The target is thioredoxin, a small redox protein that reduces disulfides through a pair of active-site cysteines.

Target sequence: MATTRQFSSFSDLLATTDKPLLVDFYADWCGPCRMMAPILEQVKKHLKSEVEVVKIDSERYPQLSSQYHVQALPTLILFHRGREVQRWEGVQPPEVLIDAIRRL

The binder was a nanobody, numbered here sequentially along its chain.

Starting sequence: EVQLVESGGGLVQAGGSLRLSCAASGSVSGINEMGWYRQAPGKQRVVVASISSGGSTKYSNSVKGRFTISRDNAKNTVYLQMNSLKPEDTAVYYCWLDKNGIKLYWGQGTQVTVSS

Predicted starting complex, target first:
Amino acid sequence: MATTRQFSSFSDLLATTDKPLLVDFYADWCGPCRMMAPILEQVKKHLKSEVEVVKIDSERYPQLSSQYHVQALPTLILFHRGREVQRWEGVQPPEVLIDAIRRL
Amino acid sequence: EVQLVESGGGLVQAGGSLRLSCAASGSVSGINEMGWYRQAPGKQRVVVASISSGGSTKYSNSVKGRFTISRDNAKNTVYLQMNSLKPEDTAVYYCWLDKNGIKLYWGQGTQVTVSS
């Protein structure tokens, strides 16, 4: 089985991070996805070191999108201790994301 | 949830024509824009054409004059008429739609192969 660099790097991130990981699957051509950038900045500003935020370009990494069954954009997936704990499809207000992270 | 199903792909000789269809089902209220993109092996996705609910169309320069997008709002279906096909048009074609400006969906794709 061949593994890609990206595939390997994301698996390593999941295995090694101790804090909540919020992943935003996006594409440059996705209109709604552009609305998530300022929202994620608010989440990072509010939670600072309590969360790791990662954006994944679904065009560059289609294998990851398939692996996590991404069927809409944007898709946000919250991981904690290597496990998916929640996901959202479509644009989300920052309060929803912040509350979910704090309940971990 | 919205499901998109493409059809109409296949093998065709250069200079030929194909008509792609894509039907949306499920929660189909609030569809703003529908369109098509394509992806050739090892290449990035390229948006091909789009059409608004009011019928305004946009095309990439590589397909202008050869491809025509249309939609039937009553059937929640988008079509792509592809004429004067070239080997460079070979790709998987995916339809997509934008629901409420909030969420974008796409289908499984249909293969178009244009032989010389």

The site on thioredoxin comprised loop residues Trp29 and Cys30, helical Pro32 and Met35, the Val70 to Pro74 loop, and strand residue Glu89 with Gly90 and Val91 after it. The nanobody's CDR3 lay across it, making backbone hydrogen bonds to target Leu73 and Val91, while framework residues met target Trp29, Glu59 and the Val70 loop. All structures and binding effects described here were computed, and none was measured.

## Variant 1: D98V and L104E

Both substitutions fell in CDR3. Asp98 had rested on target Pro32, while Leu104 had packed against target Trp29, Cys30 and Pro32 and shared a backbone hydrogen bond with Leu73. Predicted affinity was lower, and no reliable pose emerged. A carboxylate probably suited that nonpolar patch poorly, though either change could have been responsible.

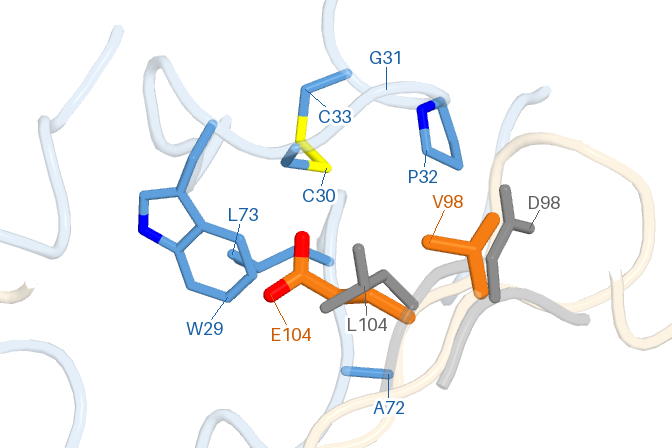
D98V and L104E laid onto the earlier pose near target Trp29, Pro32 and Leu73, with old side chains gray, new ones orange and target residues blue. Only one of the repeated predictions is pictured each time, with dashes for its possible hydrogen bonds; a bond that most other predictions lack is treated as absent in the text.

## Variant 2: V28T and K103T

Val28 in CDR1 had no lasting target contact; Lys103 in CDR3 touched target Ala72 and Gly90 and formed a salt bridge with Glu89. The pair came out ahead in the prediction and became the running best. Thr28 stayed off the interface, Thr103 lay against Gly90, and framework Trp106 picked up target Trp29 as Val47 lost it. The salt bridge was apparently dispensable, although the two substitutions could not be credited separately.

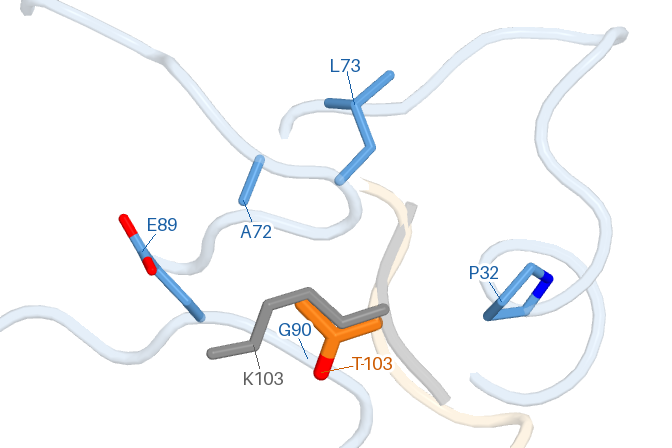
K103T beside target Ala72, Glu89 and Gly90.

## Variant 3: T103I and Y105F

In CDR3, Thr103 had touched target Gly90, and Tyr105 target Ala72. This variant was inferior by the score and could not be placed with confidence. Each substitution removed a hydroxyl, so lost polarity may have mattered, as may isoleucine's extra bulk.

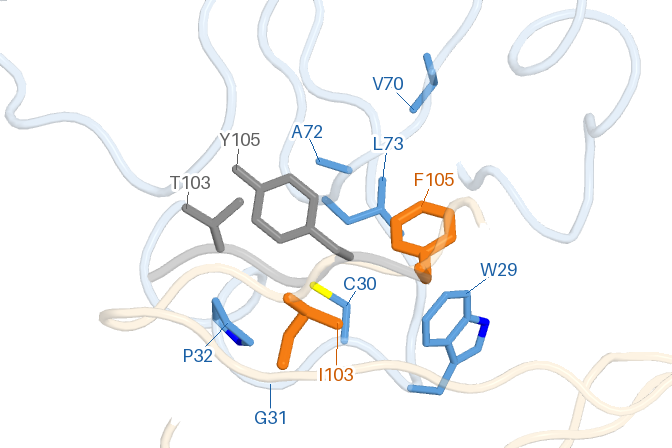
T103I and Y105F laid onto the earlier pose, with target Pro32, Val70, Ala72 and Leu73.

## Variant 4: L104F

Leu104 sat against target Trp29 and Cys30, its backbone bonded to Leu73. With phenylalanine there, predicted affinity fell and the pose became uncertain. The side chain was still hydrophobic, so the likelier problem was a ring too large for the space.

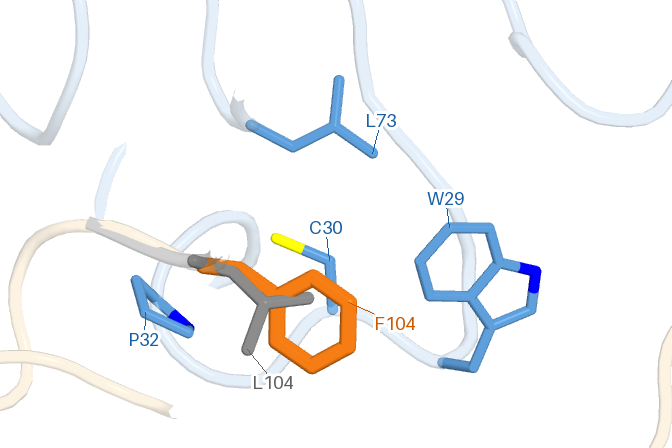
L104F among target Trp29, Cys30, Pro32 and Leu73.

## Variant 5: I102N

Ile102 in CDR3 packed on target Val91 and paired with it backbone to backbone. Asparagine was superior by the score and was carried forward. It kept both interactions, touched Gly90 and added a side-chain hydrogen bond to the Val91 backbone, which may have helped. Framework Arg45 meanwhile lost its salt bridge to target Glu59.

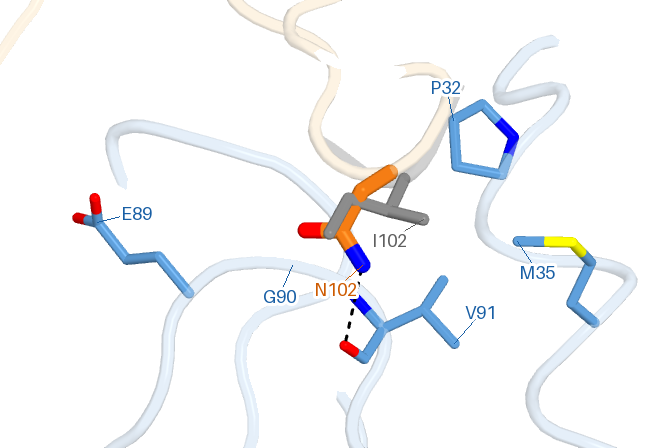
I102N next to target Gly90 and Val91.

## Variant 6: G101N

Gly101 in CDR3 only grazed target Pro32 and Met35. Asparagine came out far behind in the prediction, without a dependable pose. Glycine can adopt backbone angles that are costly for other residues, and the loop may have needed that freedom.

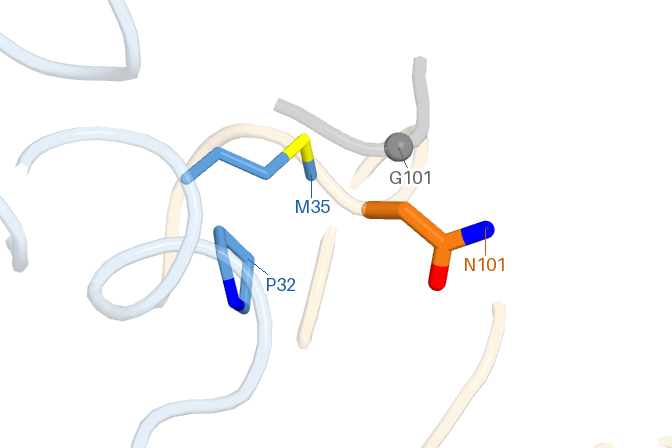
G101N near target Pro32 and Met35.

## Variant 7: N102P and T103V

Asn102 had been hydrogen-bonded to target Val91, and Thr103 now lay against target Glu89 and Gly90. Predicted affinity was lower for the double substitution. Pro102 reached Pro32 and Met35 and kept the backbone bond to Val91, but not the side-chain one. Val103 held threonine's contacts, and binder Tyr105 gained a hydrogen bond to Glu89. Proline's rigidity or the loss of two polar groups may have outweighed the added contacts.

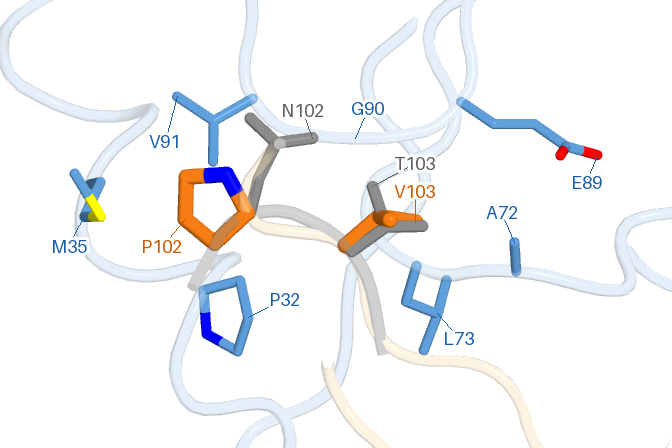
N102P and T103V with target Pro32, Met35, Glu89 and Val91.

## Variant 8: T103W

Tryptophan replaced the threonine resting on target Glu89 and Gly90. The variant was greatly inferior by the score and had no convincing pose. An indole was presumably too bulky this close to the target's backbone.

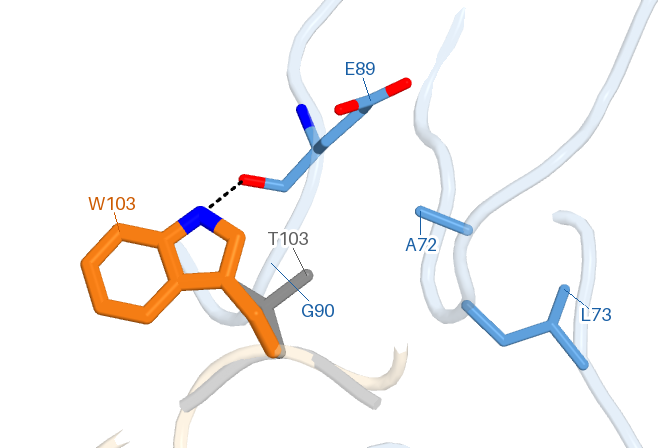
T103W beside target Ala72, Glu89 and Gly90.

## Variant 9: G101R

Arginine took the place of Gly101, which brushed target Pro32 and Met35. Predicted affinity dropped sharply, and no trustworthy complex was modelled. A long cation thus fared like a small amide, suggesting that losing glycine was itself the problem.

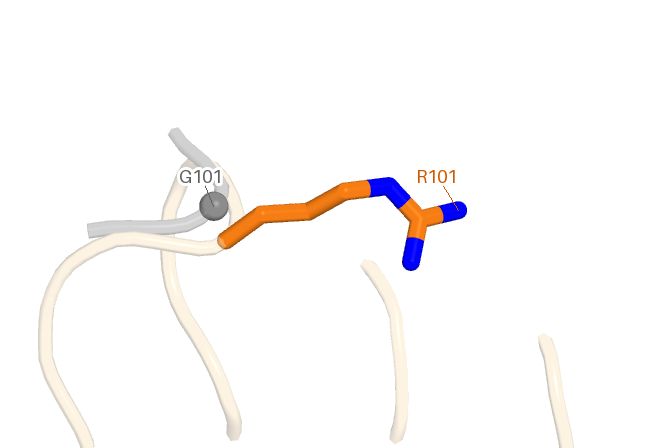
G101R, with no target residue near enough to draw.

## Variant 10: N102H

Asn102 touched target Gly90 and bonded to Val91 through both backbone and side chain. Histidine came out about level in the prediction, so asparagine stayed. His102 kept the backbone bond and packed on Met35 and Val91, perhaps offsetting the lost side-chain bond.

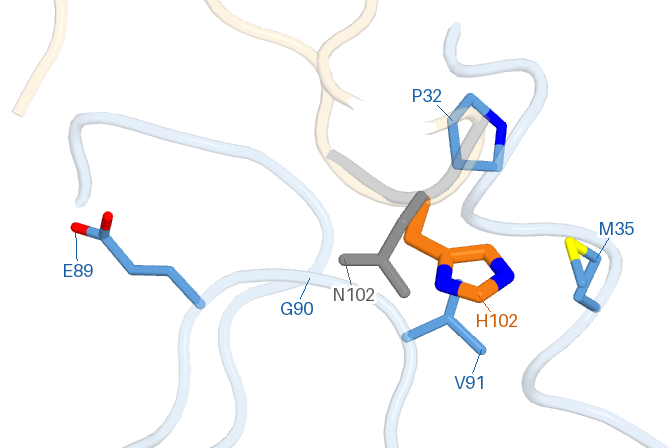
N102H near target Met35, Gly90 and Val91.

## Variant 11: G101L and L104G

Gly101 had skimmed target Pro32 and Met35, and Leu104 had covered target Trp29 and Cys30. Exchanging the two residue types left predicted affinity much lower and the pose unresolved. The variant gave up both the loop's glycine and a hydrophobic contact, and either loss might have sufficed.

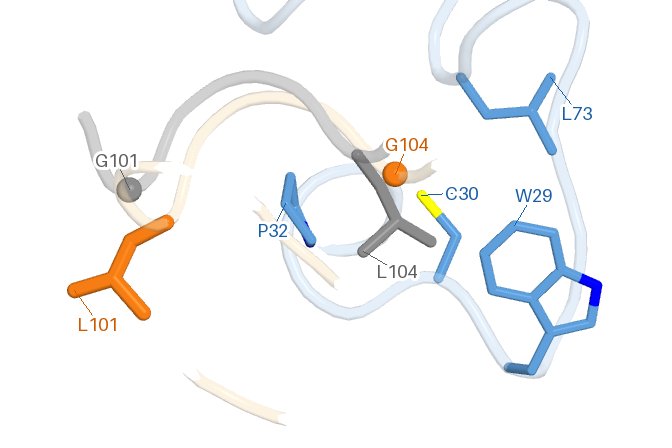
G101L and L104G, with target Trp29, Cys30, Pro32 and Leu73.

## Variant 12: T103K

This substitution restored the original lysine where threonine met target Glu89 and Gly90. It finished far behind in the prediction. Lys103 touched the same residues without recovering its salt bridge. The reversal supported K103T as the useful part of variant 2, and suggested that a compact side chain suited this spot better than a complementary charge.

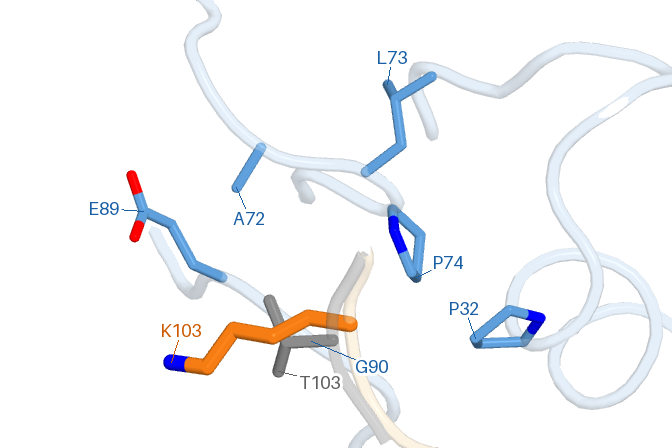
T103K near target Ala72, Glu89 and Gly90.

## Variant 13: N102M

Methionine replaced Asn102, the neighbor of target Gly90 and hydrogen-bond partner of Val91. Predicted affinity was essentially unchanged, and the running best stood. Met102 kept the packing and backbone bond with Val91, while binder Arg45 regained its salt bridge to target Glu59. Asparagine's extra bond was therefore not essential. Since asparagine, histidine and methionine all lack isoleucine's β-branch, shape may have counted more than polarity.

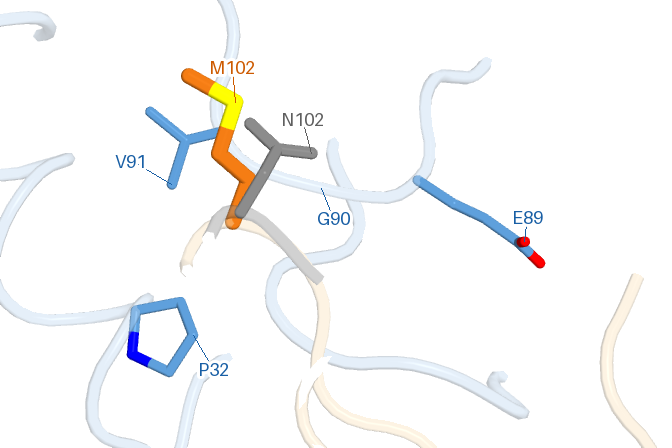
N102M beside target Gly90 and Val91.

## Variant 14: L104V

Leu104, packed on target Trp29 and Cys30 and backbone-bonded to Leu73, was shortened to valine. Predicted affinity was higher, making this the running best. Val104 retained the bond and the Cys30 contact, trading Trp29 for Pro32. Taken with the phenylalanine result, this suggested a tight nonpolar space. Valine's preference for an extended backbone may also have supported the pairing with Leu73.

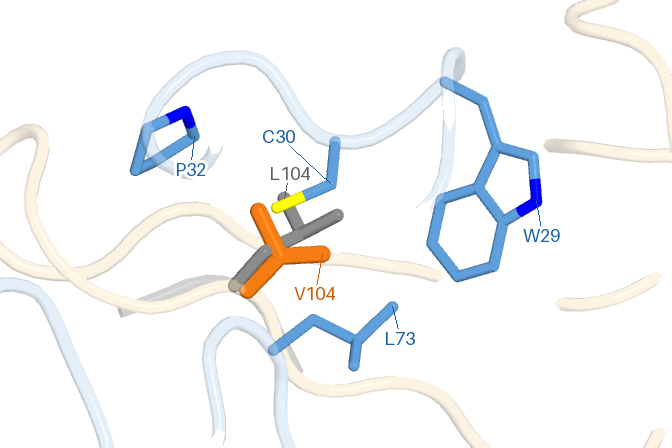
L104V among target Trp29, Cys30, Pro32 and Leu73.

## Variant 15: D98N

Asp98 made only glancing contact with target Pro32. Its amide counterpart was indistinguishable by the score and was not retained. Asn98 touched Pro32 just as lightly, so charge seemed to matter little at this edge.

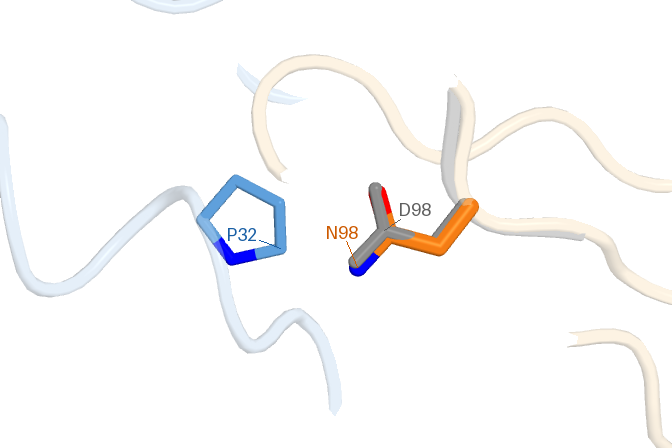
D98N near target Pro32.

## Variant 16: S56I

Ser56 in CDR2 had no persistent contact with thioredoxin. The prediction barely moved, and serine remained. Ile56 was equally detached, and although binder Glu1 no longer lay near the like-charged target Glu89, that brought no evident benefit.

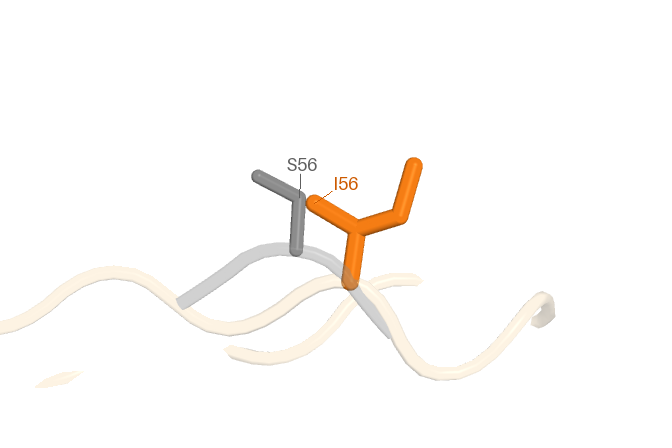
S56I, with no target residue within drawing range.

## Variant 17: N32V and D98N

The binder's Asn32, in CDR1, lay off the interface, while Asp98 just reached target Pro32. Together the substitutions came out ahead in the prediction, and both were kept. Val32 made no stable target contact and Asn98 remained marginal, so the contacts did not explain the gain. Because D98N alone had been neutral, N32V or the combination was implicated.

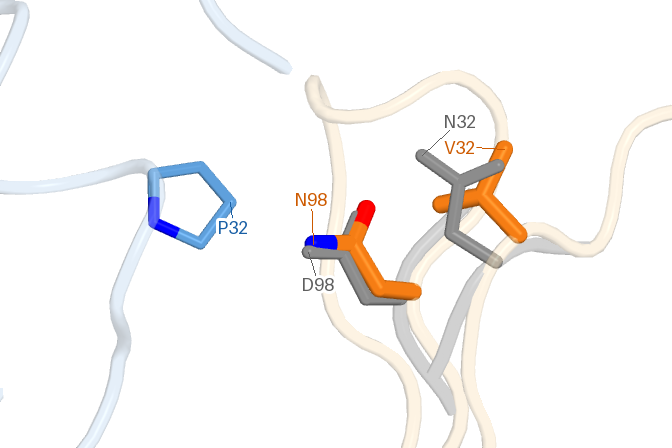
N32V and D98N, with target Pro32.

## What the target wants

Variant 17 was the best design overall, carrying V28T, N32V, D98N, I102N, K103T and L104V. It was far superior to the start in the prediction, with a moderately confident interface.

Final sequence: EVQLVESGGGLVQAGGSLRLSCAASGSTSGIVEMGWYRQAPGKQRVVVASISSGGSTKYSNSVKGRFTISRDNAKNTVYLQMNSLKPEDTAVYYCWLNKNGNTVYWGQGTQVTVSS

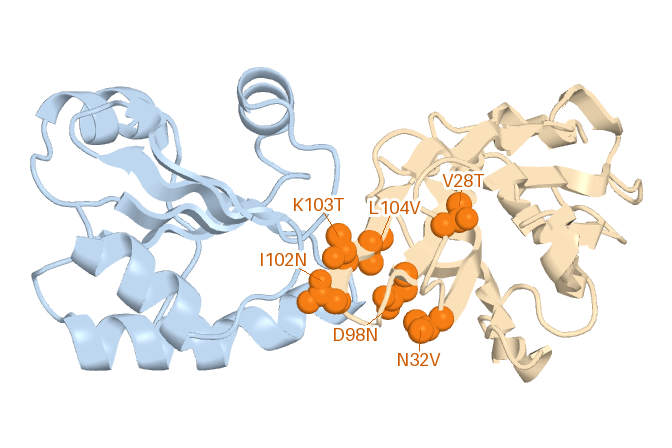
The final complex, with thioredoxin pale blue, the nanobody pale orange and side chains that differ from the start as orange spheres.

The predictions favored a CDR3 held by backbone hydrogen bonds, from binder residue 102 to target Val91 and from 104 to target Leu73. They preferred glycine at 101, asparagine, histidine or methionine at 102, compact threonine at 103 against target Glu89 and Gly90, and small, hydrophobic valine at 104 against target Cys30 and Pro32.

Aromatic residues completed the modelled interface, though none was varied alone. Binder Tyr105 packed on target Ala72 and hydrogen-bonded to Glu89, binder Trp106 covered target Trp29 and Gln71 to Leu73, and binder Tyr37 joined Arg45 against Trp29, also bonding to its backbone.

The computed results argued against replacing binder Gly101, placing large rings at 103 or 104, or using lysine at 103 to reach target Glu89. Close fit along the target's backbone appeared to count for more than bulk or salt bridges.